# Side-chain swaps in a nanobody against a Tyr recombinase domain-containing protein

The target, a bacterial Tyr recombinase domain-containing protein: MIDKTSYAGYRDYVAMLVMLKCGLRINEVNSLEVGDVDFDNGVILLSGRKNKNRKSRVIPMSKKVQNELAQLVTETKEYFDGLGKHVFVNSFGEPLKYDHIRKRMNYYGKQAGLTKICI

The starting nanobody binder, numbered sequentially along its chain: QVQLQESGGGLVQAGGSLRLSCAASGNIYRVIVMGWYRQAPGKEREFVASISSRRITDYADSVKGRFTISRDNAKNTVYLQMNSLKPEDTAVYYCAVLARTRTNTDEFNIYWGQGTQVTVSS

Folding the sequences together gives this model.
């Protein structure tokens, strides 16, 4: 069960939400920048330059995903004195690593019985 | 030329307490985040706790409720109060500081202390 009251717990919750609801892969979570998110049009704009194996794509977000992602961006800005470009970062401002995301998702999936999150 | 001076490690019995300190000095424009990582033998270095310049804290699940992080911004010093210590807390504890060293860039870096041994006997 994710503790959404902490920064890291909320960050992990939103990362899982975008993977489950929007189909982002772990490497796309790792590289996602605030500028990739169009909150006005409710889409995530993934450039092909950030994913060698993929063409650019436009991914719609539900209202819930938009709201949660916007809140995370705001909390990250407050945490790091307005600095940083990445949406998903560790507590020291580095982009979340693939293995970290994978391990945290496995941990939360086991506690909640959600084994499919890791794929 | 950022220097981190750590202190407070040692040997303590299970259930005991220790307080770690880490002071950052040198060519620092602004300290953004201060905190602690630890590494036990045969394991990867893991996050323990962090505190932002606005004193927003974060803790690893394994230490919540037992460890308290605080900072003195005037001294660029971070403290980790470790209560109810367990043998599994045994590790080398590393101070970590996210800081900017130049006014003309948004670049910031993570600086690491040399580490201090904490040993909790059963």
């Amino acid at each position: 069960m994710i503790d959404k009251t902490s920064y890291a717990g909320y960050r992990d919750y939103v990362a899982m939400l975008v993977m489950l609801k929007c189909g982002l892969r772990i490497n796309e979570v790792n590289s996602l920048e605030v500028g990739d998110v169009d909150f006005d049009n409710g889409v995530i704009l993934l450039s092909g330059r950030k994913n060698k194996n993929r063409k650019s794509r436009v991914i719609p977000m539900s209202k819930k995903v938009q709201n949660e992602l916007a809140q995370l961006v705001t909390e990250t800005k407050e945490y790091f004195d307005g600095l940083g470009k990445h949406v998903f970062v560790n507590s020291f401002g580095e982009p979340l690593k693939y293995d970290h995301i994978r391990k945290r998702m496995n941990y939360y999936g086991k506690q909640a019985g959600l084994t499919k999150i890791c794929i | 030329q950022v220097q981190l001076q750590e202190s407070g490690g040692g040997l303590v019995q299970a259930g005991g307490s220790l307080r770690l300190s880490c002071a950052a000095s040198g060519n620092i424009y602004r300290v953004i985040v201060m905190g602690w990582y630890r590494q036990a033998p045969g394991k990867e270095r893991e996050f323990v706790a962090s505190i932002s310049s606005r004193r927003i804290t974060d803790y690893a699940d394994s230490v919540k409720g037992r460890f308290t992080i605080s900072r003195d911004n005037a001294k660029n010093t971070v403290y980790l109060q470790m209560n109810s210590l367990k043998p599994e807390d045994t590790a080398v504890y590393y101070c970590a500081v996210l800081a900017r060293t130049r006014t003309n860039t948004d670049e910031f870096n993570i600086y690491w202390g040399q580490g201090t041994q904490v040993t909790v006997s059963s």

All structures and binding effects described here are computed predictions rather than measurements.

## Mutant 1

Binder I32 rests against target F80, and binder G35 grazes target F92. Do I32→F and G35→K raise, lower or preserve binding?

They lower predicted binding sharply, so the starting design remains the running best. No reliable pose emerges. Lysine may bring too much bulk and charge near the F92 ring.

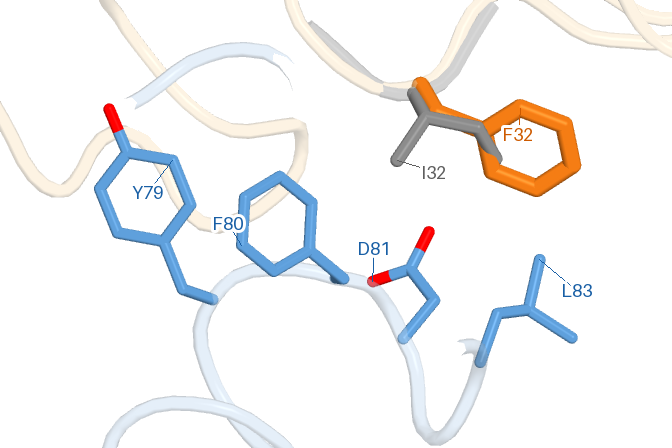
I32→F overlaid on the earlier pose near target F80 and D81, with the old side chain gray, the new one orange and target residues blue. In every panel, a dashed line is a polar contact in that particular model; the text goes by what most predictions agree on, which may be fewer bonds.

## Mutant 2

Binder V33 nestles against target Y79, F80 and F92, the ring that binder G35 skims. Would V33→M and G35→W make the binder better?

Probably not; it looks far worse, with no dependable placement on the target. The larger side chains may crowd this aromatic patch.

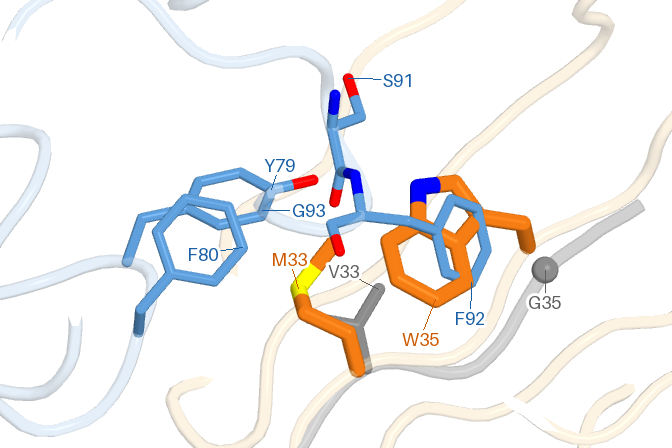
V33→M and G35→W overlaid on the earlier pose near target Y79, F80 and F92.

## Mutant 3

In the binder's CDR3 loop, L98 contacts target F80 and F92, while I110 contacts target F92 and E94. Could L98→Y and I110→W weaken the interaction?

Yes, they are predicted to weaken it greatly. The pose becomes uncertain, perhaps because bulky rings cannot fit where the branched chains do.

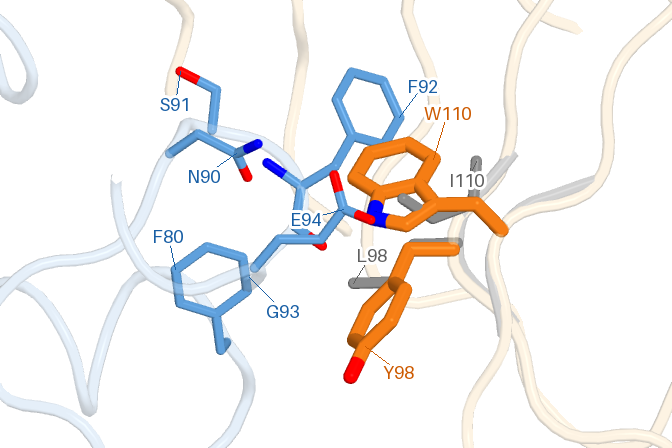
L98→Y and I110→W overlaid on the earlier pose near target F80, F92 and E94.

## Mutant 4

Binder S50 hydrogen-bonds to target Y79, which binder I56 also touches. Binder S50 and A96 both meet target F92. Would you expect S50→E, I56→Y and A96→L to help engagement?

No, they should hinder it badly, and no convincing complex is predicted. Every swap adds volume, possibly overfilling the space around the target's rings.

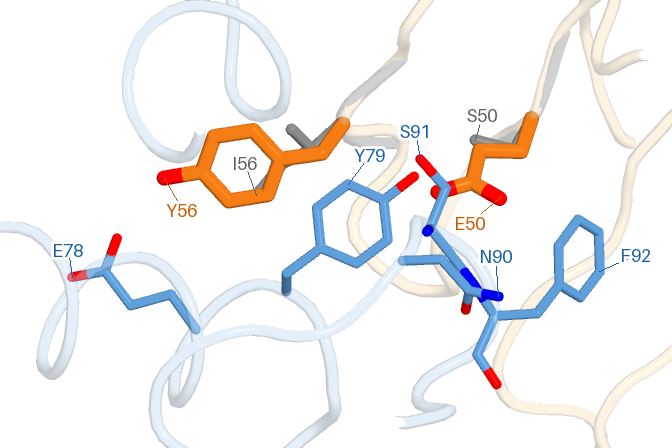
S50→E and I56→Y overlaid on the earlier pose near target Y79 and F92.

## Mutant 5

Binder R54 forms a salt bridge with target D81, and binder L98 lies against target F80 and F92. Do R54→A and L98→E damage binding?

They do; predicted binding suffers heavily, leaving no trustworthy pose. Burying a carboxylate between phenylalanines is a plausible cause, though neither swap is tested alone.

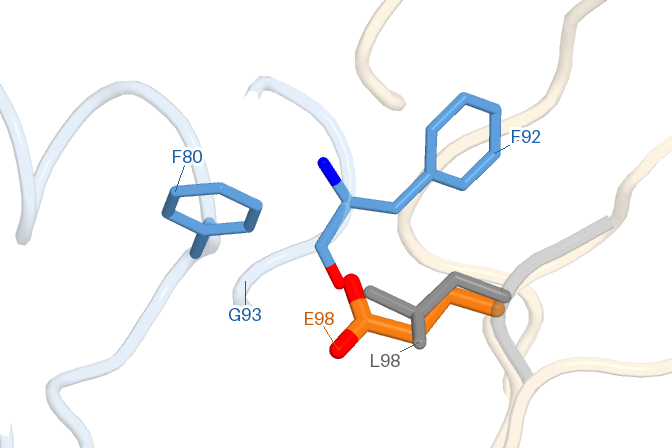
L98→E near target F80 and F92.

## Mutant 6

Binder S50 hydrogen-bonds to target Y79 and touches target F92, while binder R54 pairs with target D81. Compared with the running best, do S50→I and R54→D improve binding?

No, modelled binding declines steeply and the pose is unresolved. Isoleucine may be too bulky for serine's place, and aspartate may repel nearby target acids.

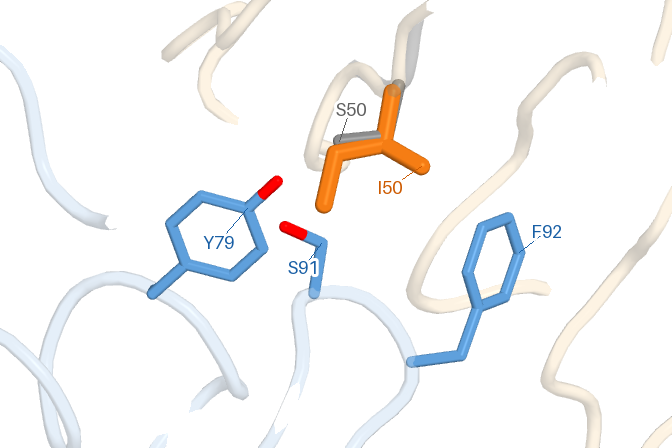
S50→I overlaid on the earlier pose near target Y79, S91 and F92.

## Mutant 7

Binder R30 only brushes target D81, and binder I51 makes no consistent contact. Do R30→Y and I51→M raise, lower or preserve binding?

They lower predicted binding greatly, with no credible pose. Such sparse contacts do not explain the loss.

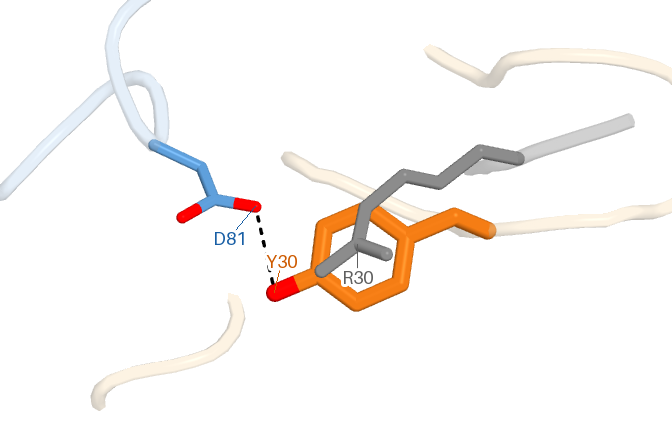
R30→Y near target D81.

## Mutant 8

Binder D106 and F108, in CDR3, both lean on target L83. Would D106→S and F108→K make the binder better?

Probably, yes, and this mutant becomes the running best. S106 has no lasting contact, but K108 hydrogen-bonds to the backbone of target F80 and G82. Binder R100 gains a hydrogen bond to the target D81 backbone, while binder S53 loses its bond to that residue. Binder I32 now also touches target D81, and binder D58 meets target A8. This target loop's backbone carbonyls seem to welcome hydrogen-bond donors.

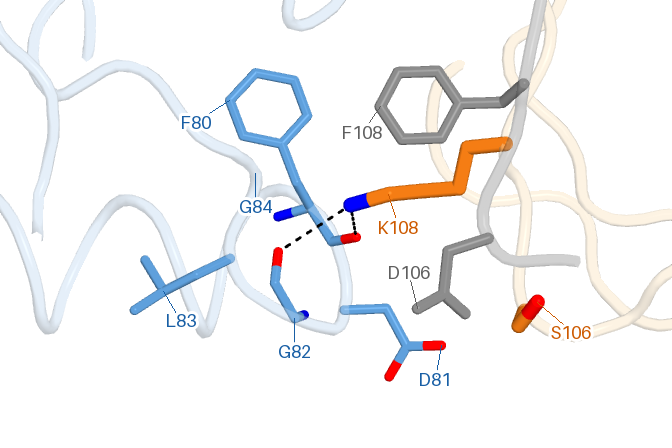
F108→K and D106→S near target F80, G82 and L83.

## Mutant 9

In the running best, binder R54 pairs with target E78, binder I56 touches target Y79, and binder E107 has no regular partner. Would you expect R54→G, I56→R and E107→R to help engagement?

Yes, they should help, and all are carried forward. G54 and R107 make no stable contacts. R56 stays against target Y79 and adds a salt bridge to target E75, while binder D58 settles against target S91. Arginine probably suits position 56 because its stem covers the ring while its tip reaches the acid, though the other swaps may contribute.

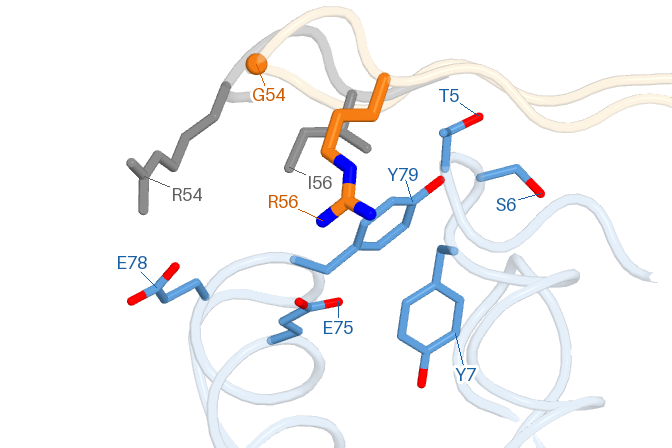
I56→R and R54→G near target E75, E78 and Y79.

## Mutant 10

Binder R30 now forms a salt bridge with target D81. Binder I32 touches target F80 and D81, and binder I110 touches target E94. Could R30→F, I32→V and I110→V weaken the interaction?

Yes, a large weakening is predicted. V32 keeps its partners, but F30 hardly reaches target D81 and V110 only skims target E94. Binder D58 also loses a hydrogen bond to target Y79. The missing salt bridge and looser packing may share the blame.

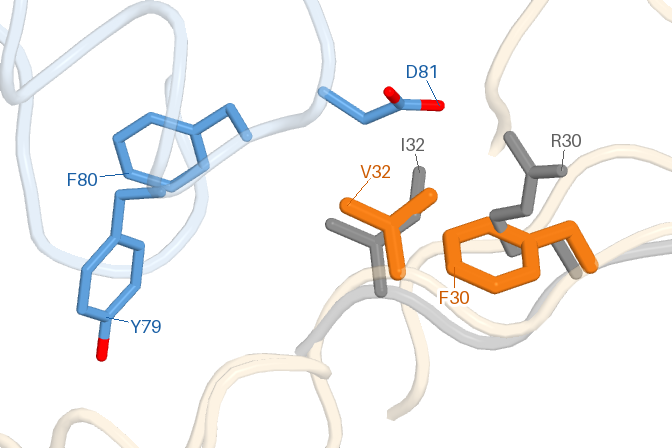
I32→V and R30→F near target F80 and D81.

## Mutant 11

Binder S52 sits against target Y79, and binder L98 against target F80 and F92. Do S52→K and L98→F damage binding?

They do; computed binding suffers severely, and the binder cannot be placed reliably. Both replacements may be too large for their spaces.

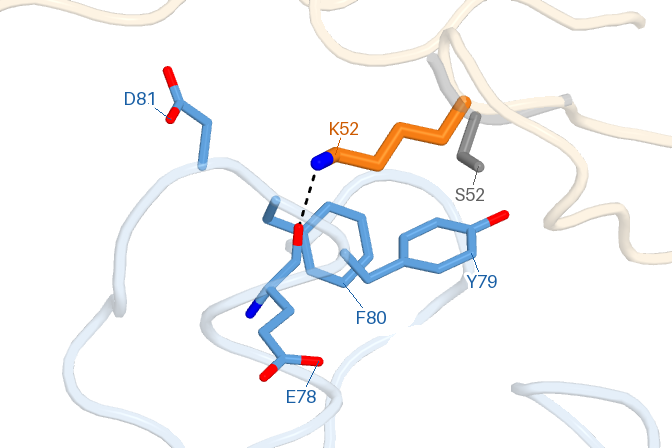
S52→K near target Y79 and F80.

## Mutant 12

Binder V33 touches target Y79, F80 and F92, while binder R56 pairs with target E75 and covers target Y79. Compared with the running best, do V33→I and R56→F improve binding?

No, predicted binding falls a long way. I33 keeps valine's partners, and F56 still covers the tyrosine but has no salt bridge. Binder D58 loses its packing with target A8, as does binder L98 with target F80. The lost charge pair, or a nudge from the larger I33, could be responsible.

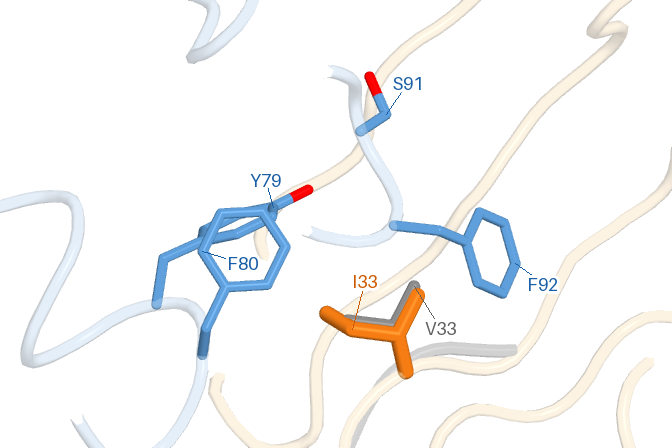
V33→I near target Y79, F80 and F92.

## Mutant 13

Binder V31, in CDR1, has no persistent contact, and binder T57, in CDR2, just grazes target S6. Do V31→P and T57→A raise, lower or preserve binding?

They raise predicted binding, giving a new running best. Their own contacts are unchanged and do not explain the gain. Binder R56 gains a backbone hydrogen bond to target Y79 as binder D58 loses its bond to that residue, and binder K64 nears the like-charged target R104. A subtle change in loop shape may be at work.

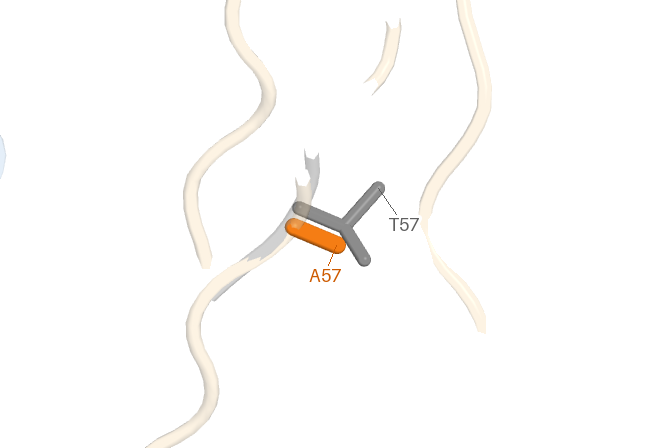
T57→A, with no target residue near enough to draw.

## Mutant 14

Binder S52 and R56 contact target Y79, with R56 also bridging to target E75. Binder L98 meets target F80 and F92. Would S52→L, R56→V and L98→K make the binder better?

Probably not; it looks much worse and has no well-defined pose. Crowding at 52, the lost salt bridge and a charge among phenylalanines are all possible causes.

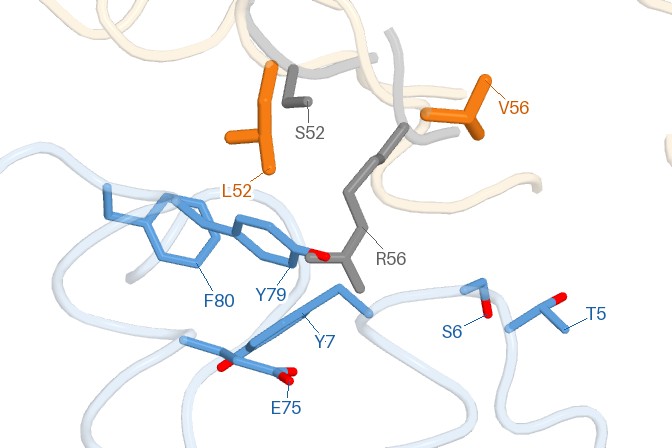
R56→V and S52→L near target E75, Y79 and F80.

## Mutant 15

Binder R56 engages target E75 and Y79, and binder A96 abuts target F92. Could R56→Q and A96→W weaken the interaction?

Yes, it is expected to weaken drastically, and the modelled placement is unreliable. Glutamine cannot form a salt bridge, and tryptophan probably overfills alanine's space.

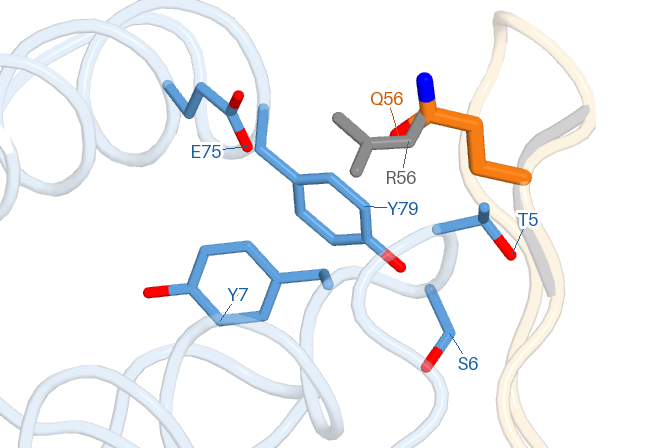
R56→Q overlaid on the earlier pose near target E75 and Y79.

## Mutant 16

Binder A57 brushes target S6. Binder D58 lies against target S91 and A8, hydrogen-bonding to the serine and to the alanine's backbone. Binder L98 touches target F80 and F92. Would you expect A57→S, D58→Q and L98→G to help engagement?

No, they should hinder it greatly, and no clear pose results. Glycine likely leaves a hydrophobic gap, while the longer glutamine may miss aspartate's hydrogen bonds.

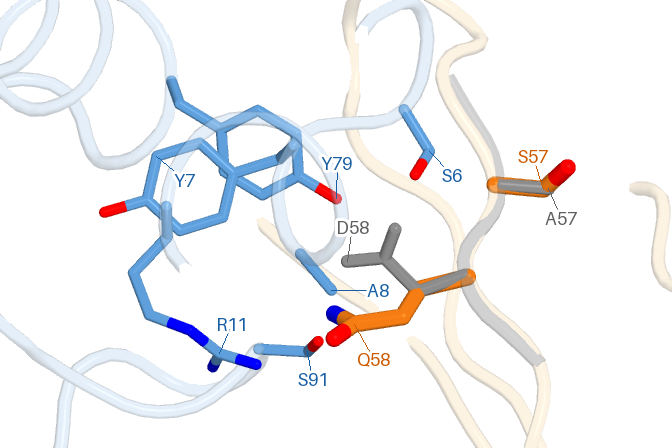
D58→Q and A57→S overlaid on the earlier pose near target S6, A8 and S91.

## Mutant 17

Binder A57 skims target S6, and binder D58 hydrogen-bonds to target A8 and S91. Binder R100 forms a salt bridge with target D81 and hydrogen-bonds to its backbone. Do A57→P, D58→W and R100→K damage binding?

They do; predicted binding suffers badly, and the pose is in doubt. Tryptophan may disrupt aspartate's hydrogen bonds, proline may distort the backbone, and lysine may not match arginine's reach.

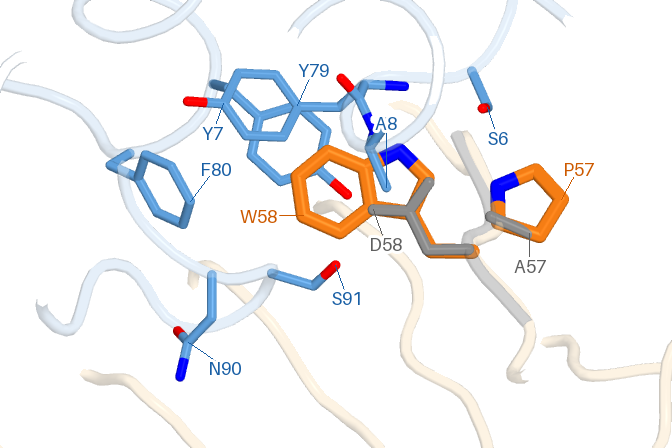
D58→W and A57→P overlaid on the earlier pose near target S6, A8 and S91.

## What this target wants from a binder

Mutant 13 is the overall best and is predicted to bind far better than the start. It carries V31→P, R54→G, I56→R, T57→A, D106→S, E107→R and F108→K.

Its sequence: QVQLQESGGGLVQAGGSLRLSCAASGNIYRPIVMGWYRQAPGKEREFVASISSGRRADYADSVKGRFTISRDNAKNTVYLQMNSLKPEDTAVYYCAVLARTRTNTSRKNIYWGQGTQVTVSS

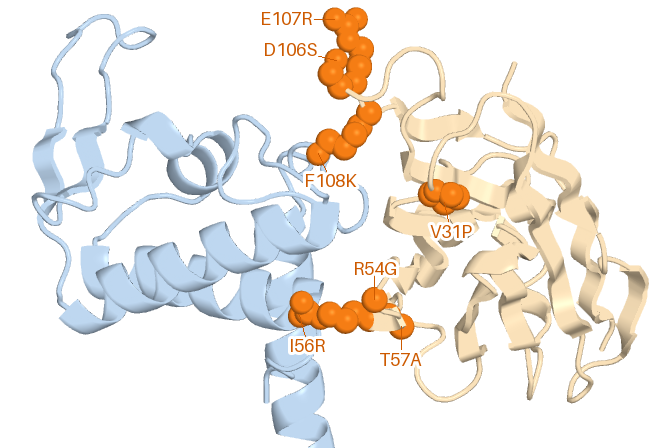
The final complex, with the target pale blue, the binder pale orange and side chains that differ from the start as orange spheres.

Because the swaps come in groups, preferences at single positions are inferences. The predictions favor keeping a close hydrophobic fit around target Y79, F80 and F92. On the binder, this means aliphatic I32, V33, L98 and I110, the framework aromatics Y37 and F47, and small residues at 35, 50, 52 and 96.

Around that core, they favor matched polar partners. Binder R56 suits target E75 and Y79, and the short, acidic binder D58 suits target A8 and S91. Binder R100 and K108 offer long, positive hydrogen-bond donors to the target's F80–G82 stretch. Framework E44 and D61, never varied, pair with target K97 and R104, respectively.

The predictions disfavor mutants that enlarge the small core residues, put charge among the target's phenylalanines, replace binder L98, or give up the polar contacts of binder R56 and D58.